# Varying a minibinder against a bacterial pyridoxamine 5'-phosphate oxidase family protein

The surface covered by this 66-residue minibinder combined a largely hydrophobic helix, strands and loops bearing aromatic side chains, and several positive charges. It belonged to the target, a bacterial pyridoxamine 5'-phosphate oxidase family protein.

Target sequence: MSRRELIKMTDEETDAFLADRHTMNLATHNHDGTIHLVAMWYGILDDGTIGFETFERSQKVQNLRRDARVTALVEDGDSYDQLRGAELVGTMELTDDQDTLMAIALSVIGRYQPEIAEADRWAVAEMMVRKRIAMLLRPEKRVTWDHRKLEGGY

Starting binder sequence: LDEEEKNIVDGLSFTALRGFAEYLVFDAKKFDPNSPNDEREKFDYNLTMEVFDYIVSLEPELAKFR

Computed backbone of the complex, before any changes:
Amino acid sequence: MSRRELIKMTDEETDAFLADRHTMNLATHNHDGTIHLVAMWYGILDDGTIGFETFERSQKVQNLRRDARVTALVEDGDSYDQLRGAELVGTMELTDDQDTLMAIALSVIGRYQPEIAEADRWAVAEMMVRKRIAMLLRPEKRVTWDHRKLEGGY
Amino acid sequence: LDEEEKNIVDGLSFTALRGFAEYLVFDAKKFDPNSPNDEREKFDYNLTMEVFDYIVSLEPELAKFR
């Protein structure tokens, strides 16, 4: 078994890693062939879909309307033996569906700002989604690593 | 900021105002100076900061997040 196969996360481990509190780096393609790269907070919908809300007129949305291909990265670890990561390669679906936007916003609040009182979250989410569009990540493959598996003596 | 937006913000608790202000600044700072820019991103930034400034008018200590 190769070292790469030894450190690969299972699908369950990958889902758990992505559910932890991380910032996702999102890469889209500019018209001139350069990469637009931005760190995003993300929501996780009930069906496990990773979603974002962003200004509908932003550069990343312009890029995605022209070319839906996206690469995303989440990683952590301060030392070689603690490194973990997930690279998600696929396409991004854009939608202005209000229910979808609200679900993403509520998930972002719960994930990143749990101190916001439950009674206020709907109103905050309503403000968050104004002038925004939803981005739904559709992964076609996941490339993962967890260096803590090397310490298992194999 | 229209009257509906002001009414929503006026009704928020301090914890919600603080959290929303932090979100607005984080969202505004996603502007990538190395990407092709146009007036549309500048306009959305200004709309975001208009809401932030209204929050600061209610709770001036939150200006520290700017």

The binder's first helix lay against target Ala123, Met127 and Arg130. Its second ran past target Val124, Met128 and Trp41, and its third covered target Phe55, Arg57 and Lys131. All structures and effects described here came from computation, not experiment.

## Design 1

Engineered into the starting binder, glutamate 5 to valine and glutamate 22 to glutamine left predicted binding about the same. Val5 still rested against target Met127 and Arg130 but gave up the salt bridge to the arginine. Gln22 replaced a negative charge near target Glu115 with a hydrogen bond to target Gln113. Loss and gain may have cancelled, and the starting binder was retained.

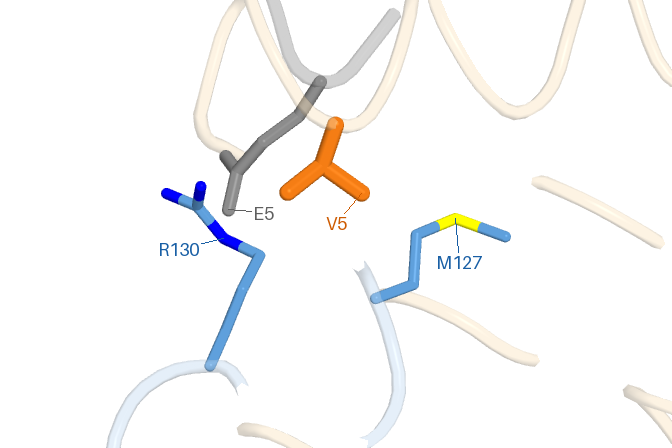
Glutamate 5 to valine beside target Met127 and Arg130, with the old side chain gray, the new one orange and target residues blue. In every panel, a dashed line is a polar contact in that particular model; only those that persist from model to model count as bonds in the text.

## Design 2

Incorporating phenylalanine 43 to aspartate and leucine 47 to phenylalanine greatly boosted predicted affinity. Phe43 had only leaned on target Arg57, whereas Asp43 formed a salt bridge with it. Leu47 had touched target Lys131, and the larger Phe47 also reached target Phe55 and Arg130. Charge pairing and broader packing could both have helped, and both changes were carried forward.

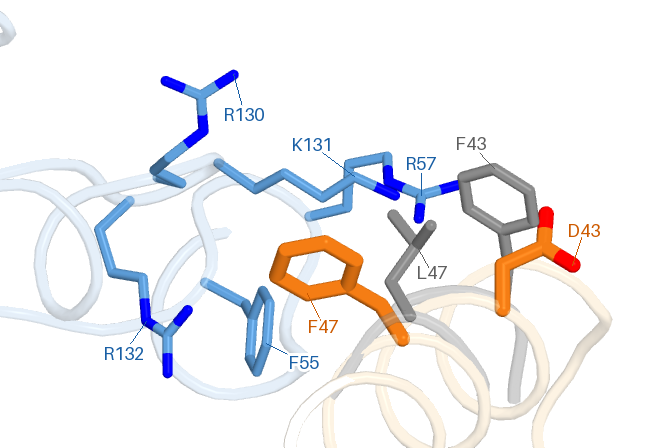
Phenylalanine 43 to aspartate and leucine 47 to phenylalanine, with target Phe55, Arg57, Arg130 and Lys131.

## Design 3

With glutamate 5 to aspartate and isoleucine 8 to valine, modelled binding went down sharply. Asp5 kept the salt bridge to target Arg130 but stopped packing against it, and binder Glu4 lost its own bridge to that arginine. Val8 still touched target Ala123 and Met127. Each side chain was one carbon smaller, suggesting that reach mattered along the first helix. Neither change was kept.

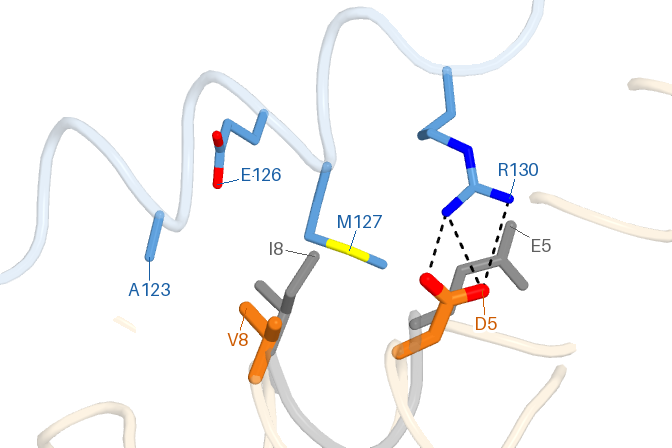
Glutamate 5 to aspartate and isoleucine 8 to valine, with target Ala123, Glu126, Met127 and Arg130.

## Design 4

Next came phenylalanine 20 to leucine, glutamate 22 to glutamine and valine 51 to threonine. Predicted affinity improved. Leu20 stayed against target Val124 and Met127 but left Met128, while Thr51 only grazed target Met127, where valine had packed. Gln22 made little contact, yet removed a likely repulsion from target Glu115. Binder Asp44 also gained a hydrogen bond to the backbone of target Arg57. No single change could be credited, and all three entered the best design so far.

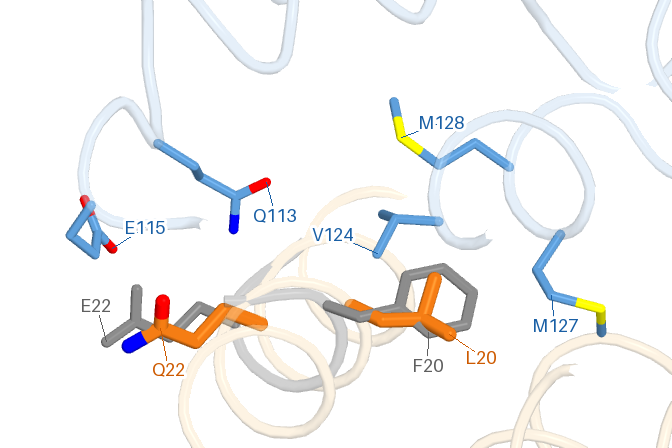
Phenylalanine 20 to leucine and glutamate 22 to glutamine, with target Gln113, Glu115, Val124, Met127 and Met128.

## Design 5

The effect of alanine 16 to leucine, aspartate 44 to glutamate and phenylalanine 47 to aspartate, judged against the best design so far, was a large reduction in predicted binding. Leu16 reached beyond target Asp120 to Ile116 and Val124, but binder Leu12 lost its packing nearby. Glu44 kept only target Phe55, losing Arg57 and Lys131. Asp47 formed salt bridges with target Arg130 and Lys131, which apparently could not offset the missing ring and the other losses. The changes were dropped.

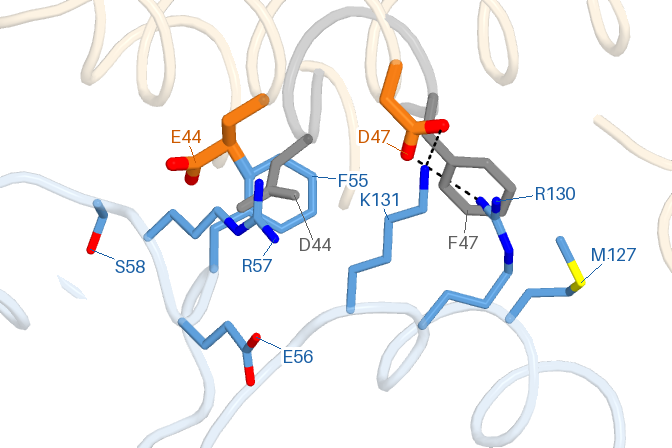
Aspartate 44 to glutamate and phenylalanine 47 to aspartate, with target Phe55, Arg57, Arg130 and Lys131.

## Design 6

After lysine 30 to arginine, aspartate 43 to isoleucine and phenylalanine 47 to leucine, computed affinity stood far below the best design so far. Arg30 preserved the hydrogen bond to the backbone of target Ala39. Ile43, however, could not form a salt bridge with target Arg57, and Leu47 merely brushed target Arg57 and Lys131. Undoing the gains of design 2 probably explained the fall, and nothing was kept.

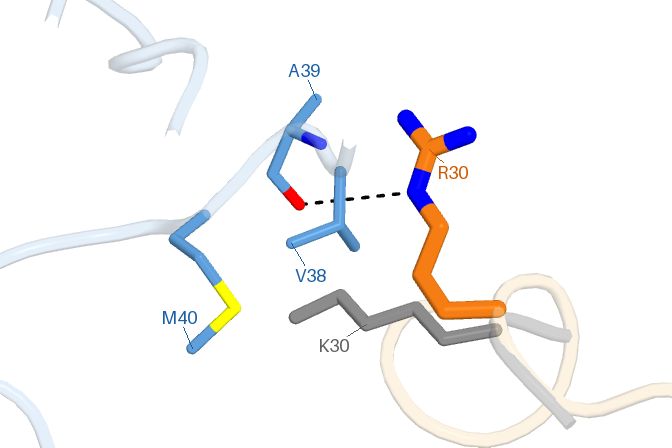
Lysine 30 to arginine, with target Val38, Ala39 and Met40.

## Design 7

Built into the best design so far, aspartate 27 to glutamate and aspartate 38 to alanine tightened predicted binding. Asp27 had touched target Phe55 and paired with target Arg132, which Glu27 hardly contacted. Binder position 38 had no stable target contact before or after, so the local contacts did not explain the gain. It may have been indirect, since binder Tyr23 gained a hydrogen bond to target Arg132, and binder Asn37 one to the backbone of target Arg57. Both changes were carried forward.

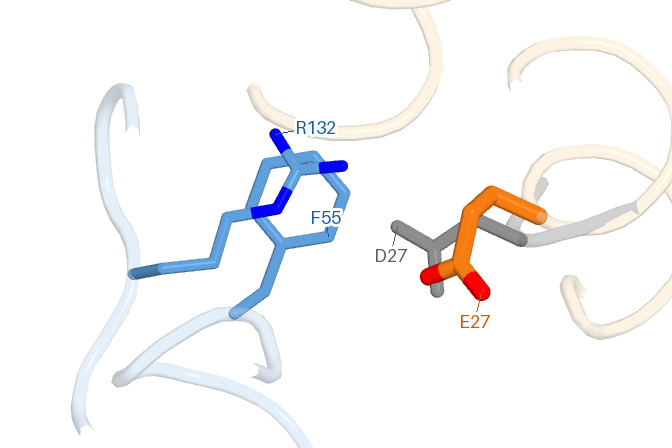
Aspartate 27 to glutamate, with target Phe55 and Arg132.

## Design 8

Introducing leucine 12 to asparagine and asparagine 37 to tyrosine greatly reduced expected affinity. Polar Asn12 largely gave up leucine's packing against target Ala123 and Val124. Tyr37 found new partners in target Asn30 and His36 but lost the hydrogen bonds to target Gln62 and the Arg57 backbone. Either loss could have been costly, and both changes were discarded.

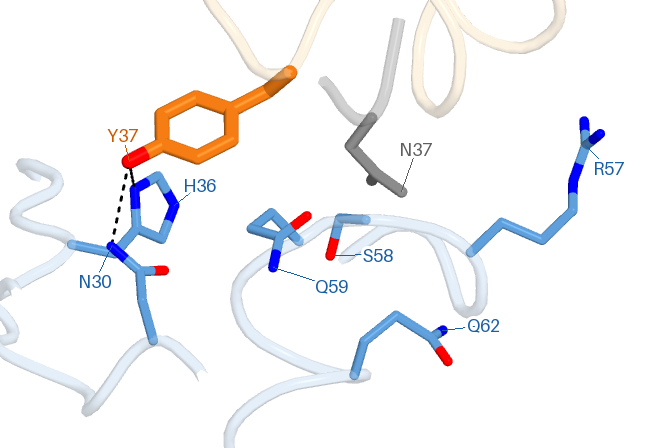
Asparagine 37 to tyrosine, with target Asn30, His36, Arg57, Gln59 and Gln62.

## Design 9

With isoleucine 8 to tryptophan and arginine 18 to aspartate, predicted binding went down. Trp8 added target Trp122 to isoleucine's contacts, while Asp18 lost arginine's faint contact with target Glu115. Farther away, binder Phe26 left target Trp41, and binder Lys30 left target Val38 and Ala39. The bulky ring may have shifted how the binder sat. The pair was not kept.

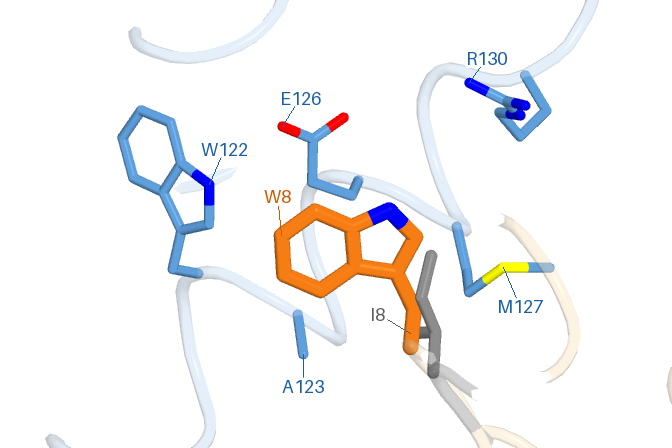
Isoleucine 8 to tryptophan, with target Trp122, Ala123, Glu126 and Met127.

## Design 10

This design combined glutamate 4 to aspartate, alanine 16 to isoleucine and glutamate 27 to glutamine. Predicted affinity worsened greatly. Previously, Glu4 had paired with target Arg130, Ala16 had sat against target Asp120, and Glu27 had grazed target Arg132. The new binder could not be placed reliably on the target, so its contacts offered no explanation, and it was set aside.

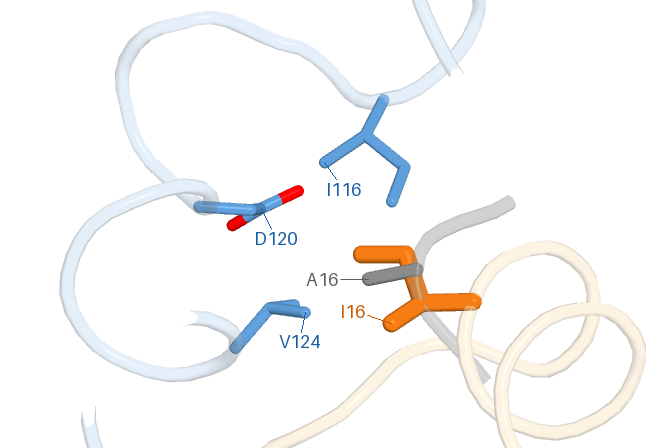
Alanine 16 to isoleucine, with target Ile116, Asp120 and Val124.

## Design 11

The modelled effect of glycine 19 to glutamate and leucine 20 to lysine was a large reduction in binding. Glu19 kept the backbone hydrogen bond to target Gln113 but put a negative charge near target Glu115. Lys20 traded packing against target Met127 for glancing contacts with a hydrophobic patch. Binder Tyr23 also lost its hydrogen bonds to target Glu53 and Arg132. Both charges seemed poorly matched to their surroundings, and neither was kept.

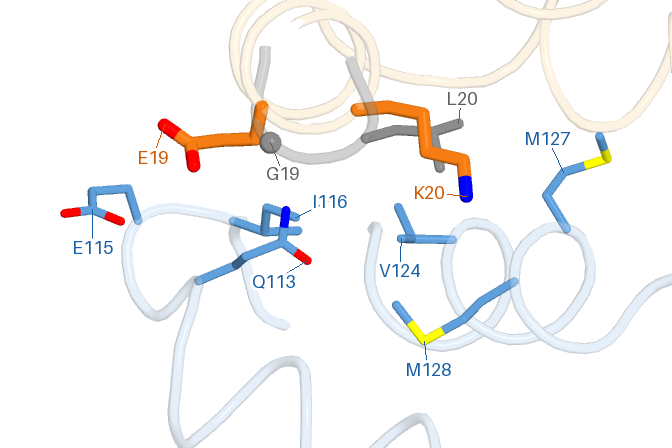
Glycine 19 to glutamate and leucine 20 to lysine, with target Gln113, Glu115, Val124 and Met127.

## Design 12

After serine 13 to alanine and asparagine 37 to threonine, predicted affinity was diminished versus the best design so far. Lacking serine's hydroxyl, Ala13 bonded to target Asp120 through its backbone instead. Thr37 only skimmed target Gln59 and lost the hydrogen bonds to target Arg57 and Gln62. As in design 8, this hinted that asparagine's amide suited the site. Both changes were dropped.

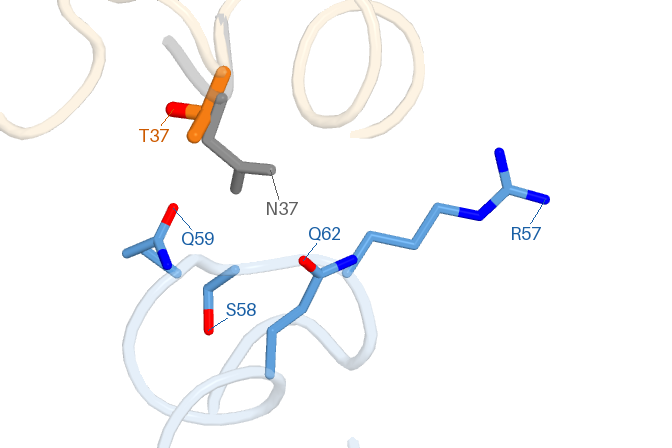
Asparagine 37 to threonine, with target Arg57, Ser58, Gln59 and Gln62.

## Design 13

Engineered into the best design so far, valine 9 to leucine, glycine 19 to leucine and lysine 30 to tyrosine loosened predicted binding. Leu9 still met target Met127, and Leu19 added packing against target Gln113, Glu115 and Ile116. Tyr30, however, lost lysine's hold on target Val38 and Ala39, and binder Phe26 left target Trp41. The losses apparently outweighed the added packing, so none of the changes was retained.

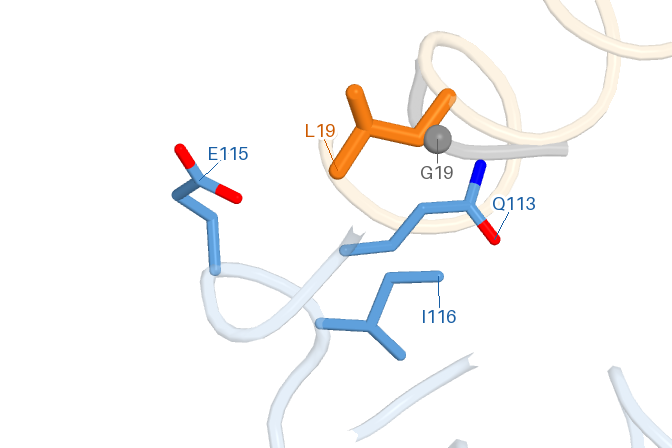
Glycine 19 to leucine, with target Gln113, Glu115 and Ile116.

## Design 14

Incorporating lysine 30 to methionine and glutamate 41 to methionine reduced computed affinity. Met30 scarcely reached target Val38, whereas Met41 spread across target Phe55, Arg57 and Ser58. The original residues had formed hydrogen bonds to the target backbone, at Ala39 and Gln59 respectively, and nonpolar contact seemed an inadequate substitute. The best design so far was unchanged.

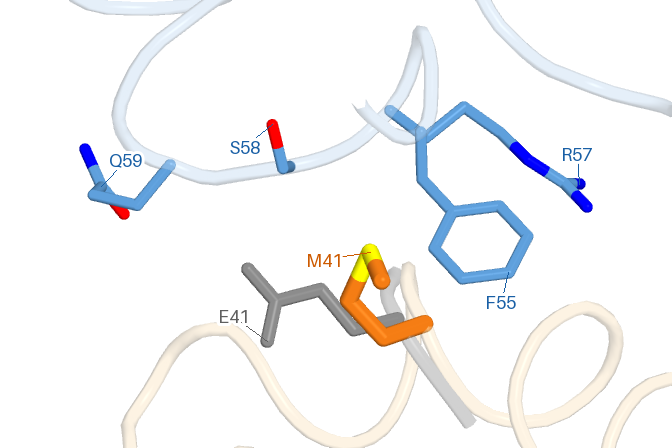
Glutamate 41 to methionine, with target Phe55, Arg57, Ser58 and Gln59.

## Design 15

With arginine 18 to phenylalanine and leucine 20 to glutamine, predicted binding fell steeply. Arg18 had brushed target Glu115, and Phe18 found no lasting partner. Gln20 touched target Val124 instead of Met127, placing an amide on a hydrophobic surface, where shedding its bound water would probably be costly. Neither change was carried forward.

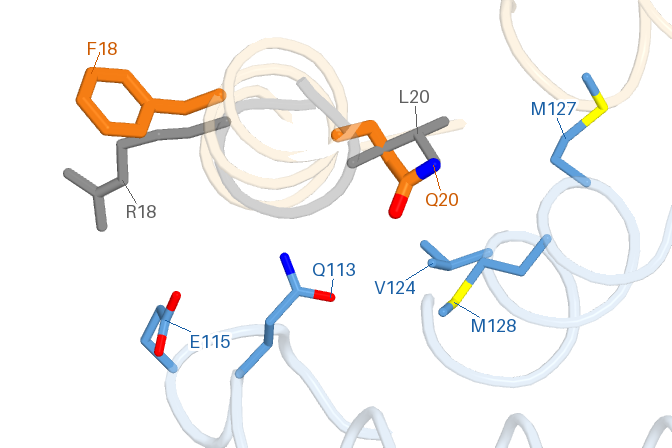
Arginine 18 to phenylalanine and leucine 20 to glutamine, with target Glu115, Val124 and Met127.

## Design 16

Serine 13 to leucine, lysine 30 to tryptophan and phenylalanine 47 to glutamate were tried together. Expected affinity worsened greatly. Leu13 lay against target Asp120, bonding to it only through the backbone. Trp30 covered target Val38 and Ala39 without lysine's hydrogen bond. Glu47 paired with target Lys131 but abandoned target Phe55 and Arg130, suggesting, as in design 5, that a salt bridge might not replace the ring. All three were discarded.

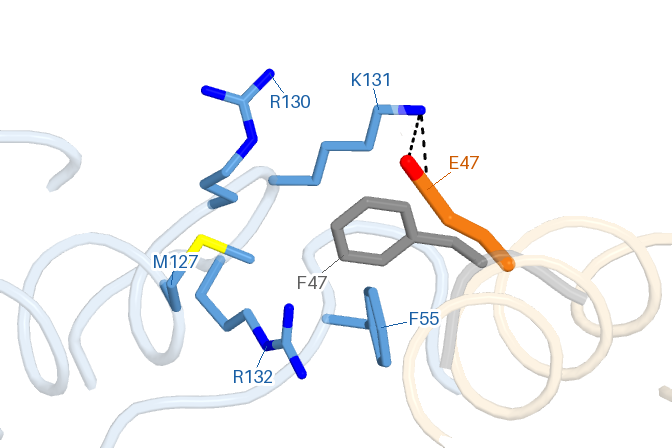
Phenylalanine 47 to glutamate, with target Phe55, Arg130 and Lys131.

## Design 17

The effect of glutamate 5 to aspartate, valine 9 to alanine and leucine 20 to glutamate was a large reduction in predicted binding. Asp5 kept its salt bridge to target Arg130 but lost its packing, and binder Glu4 again lost its bridge. Ala9 and Glu20 both still touched target Met127, although a smaller side chain and a charged one probably covered it less favorably. These changes were not kept.

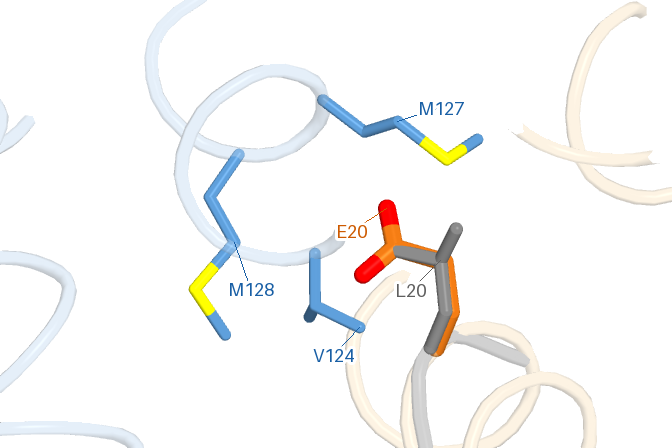
Leucine 20 to glutamate, with target Val124, Met127 and Met128.

## What this target wants from a binder

Design 7 was the best overall, with far better predicted binding than the start. It carried Asp43 and Phe47 from design 2, Leu20, Gln22 and Thr51 from design 4, and its own Glu27 and Ala38.

Final binder sequence: LDEEEKNIVDGLSFTALRGLAQYLVFEAKKFDPNSPNAEREKDDYNFTMETFDYIVSLEPELAKFR

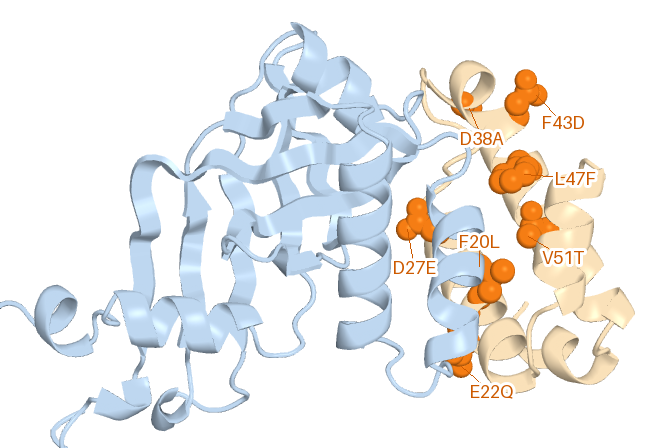
The whole final complex, with the target pale blue, the binder pale orange and side chains that differ from the start as orange spheres.

The predictions favored hydrophobic cover for target Ala123, Val124 and Met127, supplied by binder Ile8, Val9, Leu12 and Leu20, with glutamates at binder positions 4 and 5 reaching target Arg130. In the binder's second helix, they favored small residues at 16 and 19 and lysine at 30, bonded to the target backbone. Binder Tyr23 and Phe26 provided aromatic contact with target Trp41, though neither was varied.

In the binder's third helix, the predictions favored Phe47 against target Phe55, Arg130 and Lys131, alongside the polar contacts of binder Asn37, Arg40, Glu41 and Asp44. Binder Asp43 arrived with a large gain, but its salt bridge was not among the final contacts.

Because changes always came in groups, the warnings remain inferences. The predictions disfavored designs with polar or charged residues at binder positions 12 and 20, aspartate at 5, a negative charge at 19 beside target Glu115, or no ring at 47. They also disfavored extra bulk that came at the cost of existing hydrogen bonds.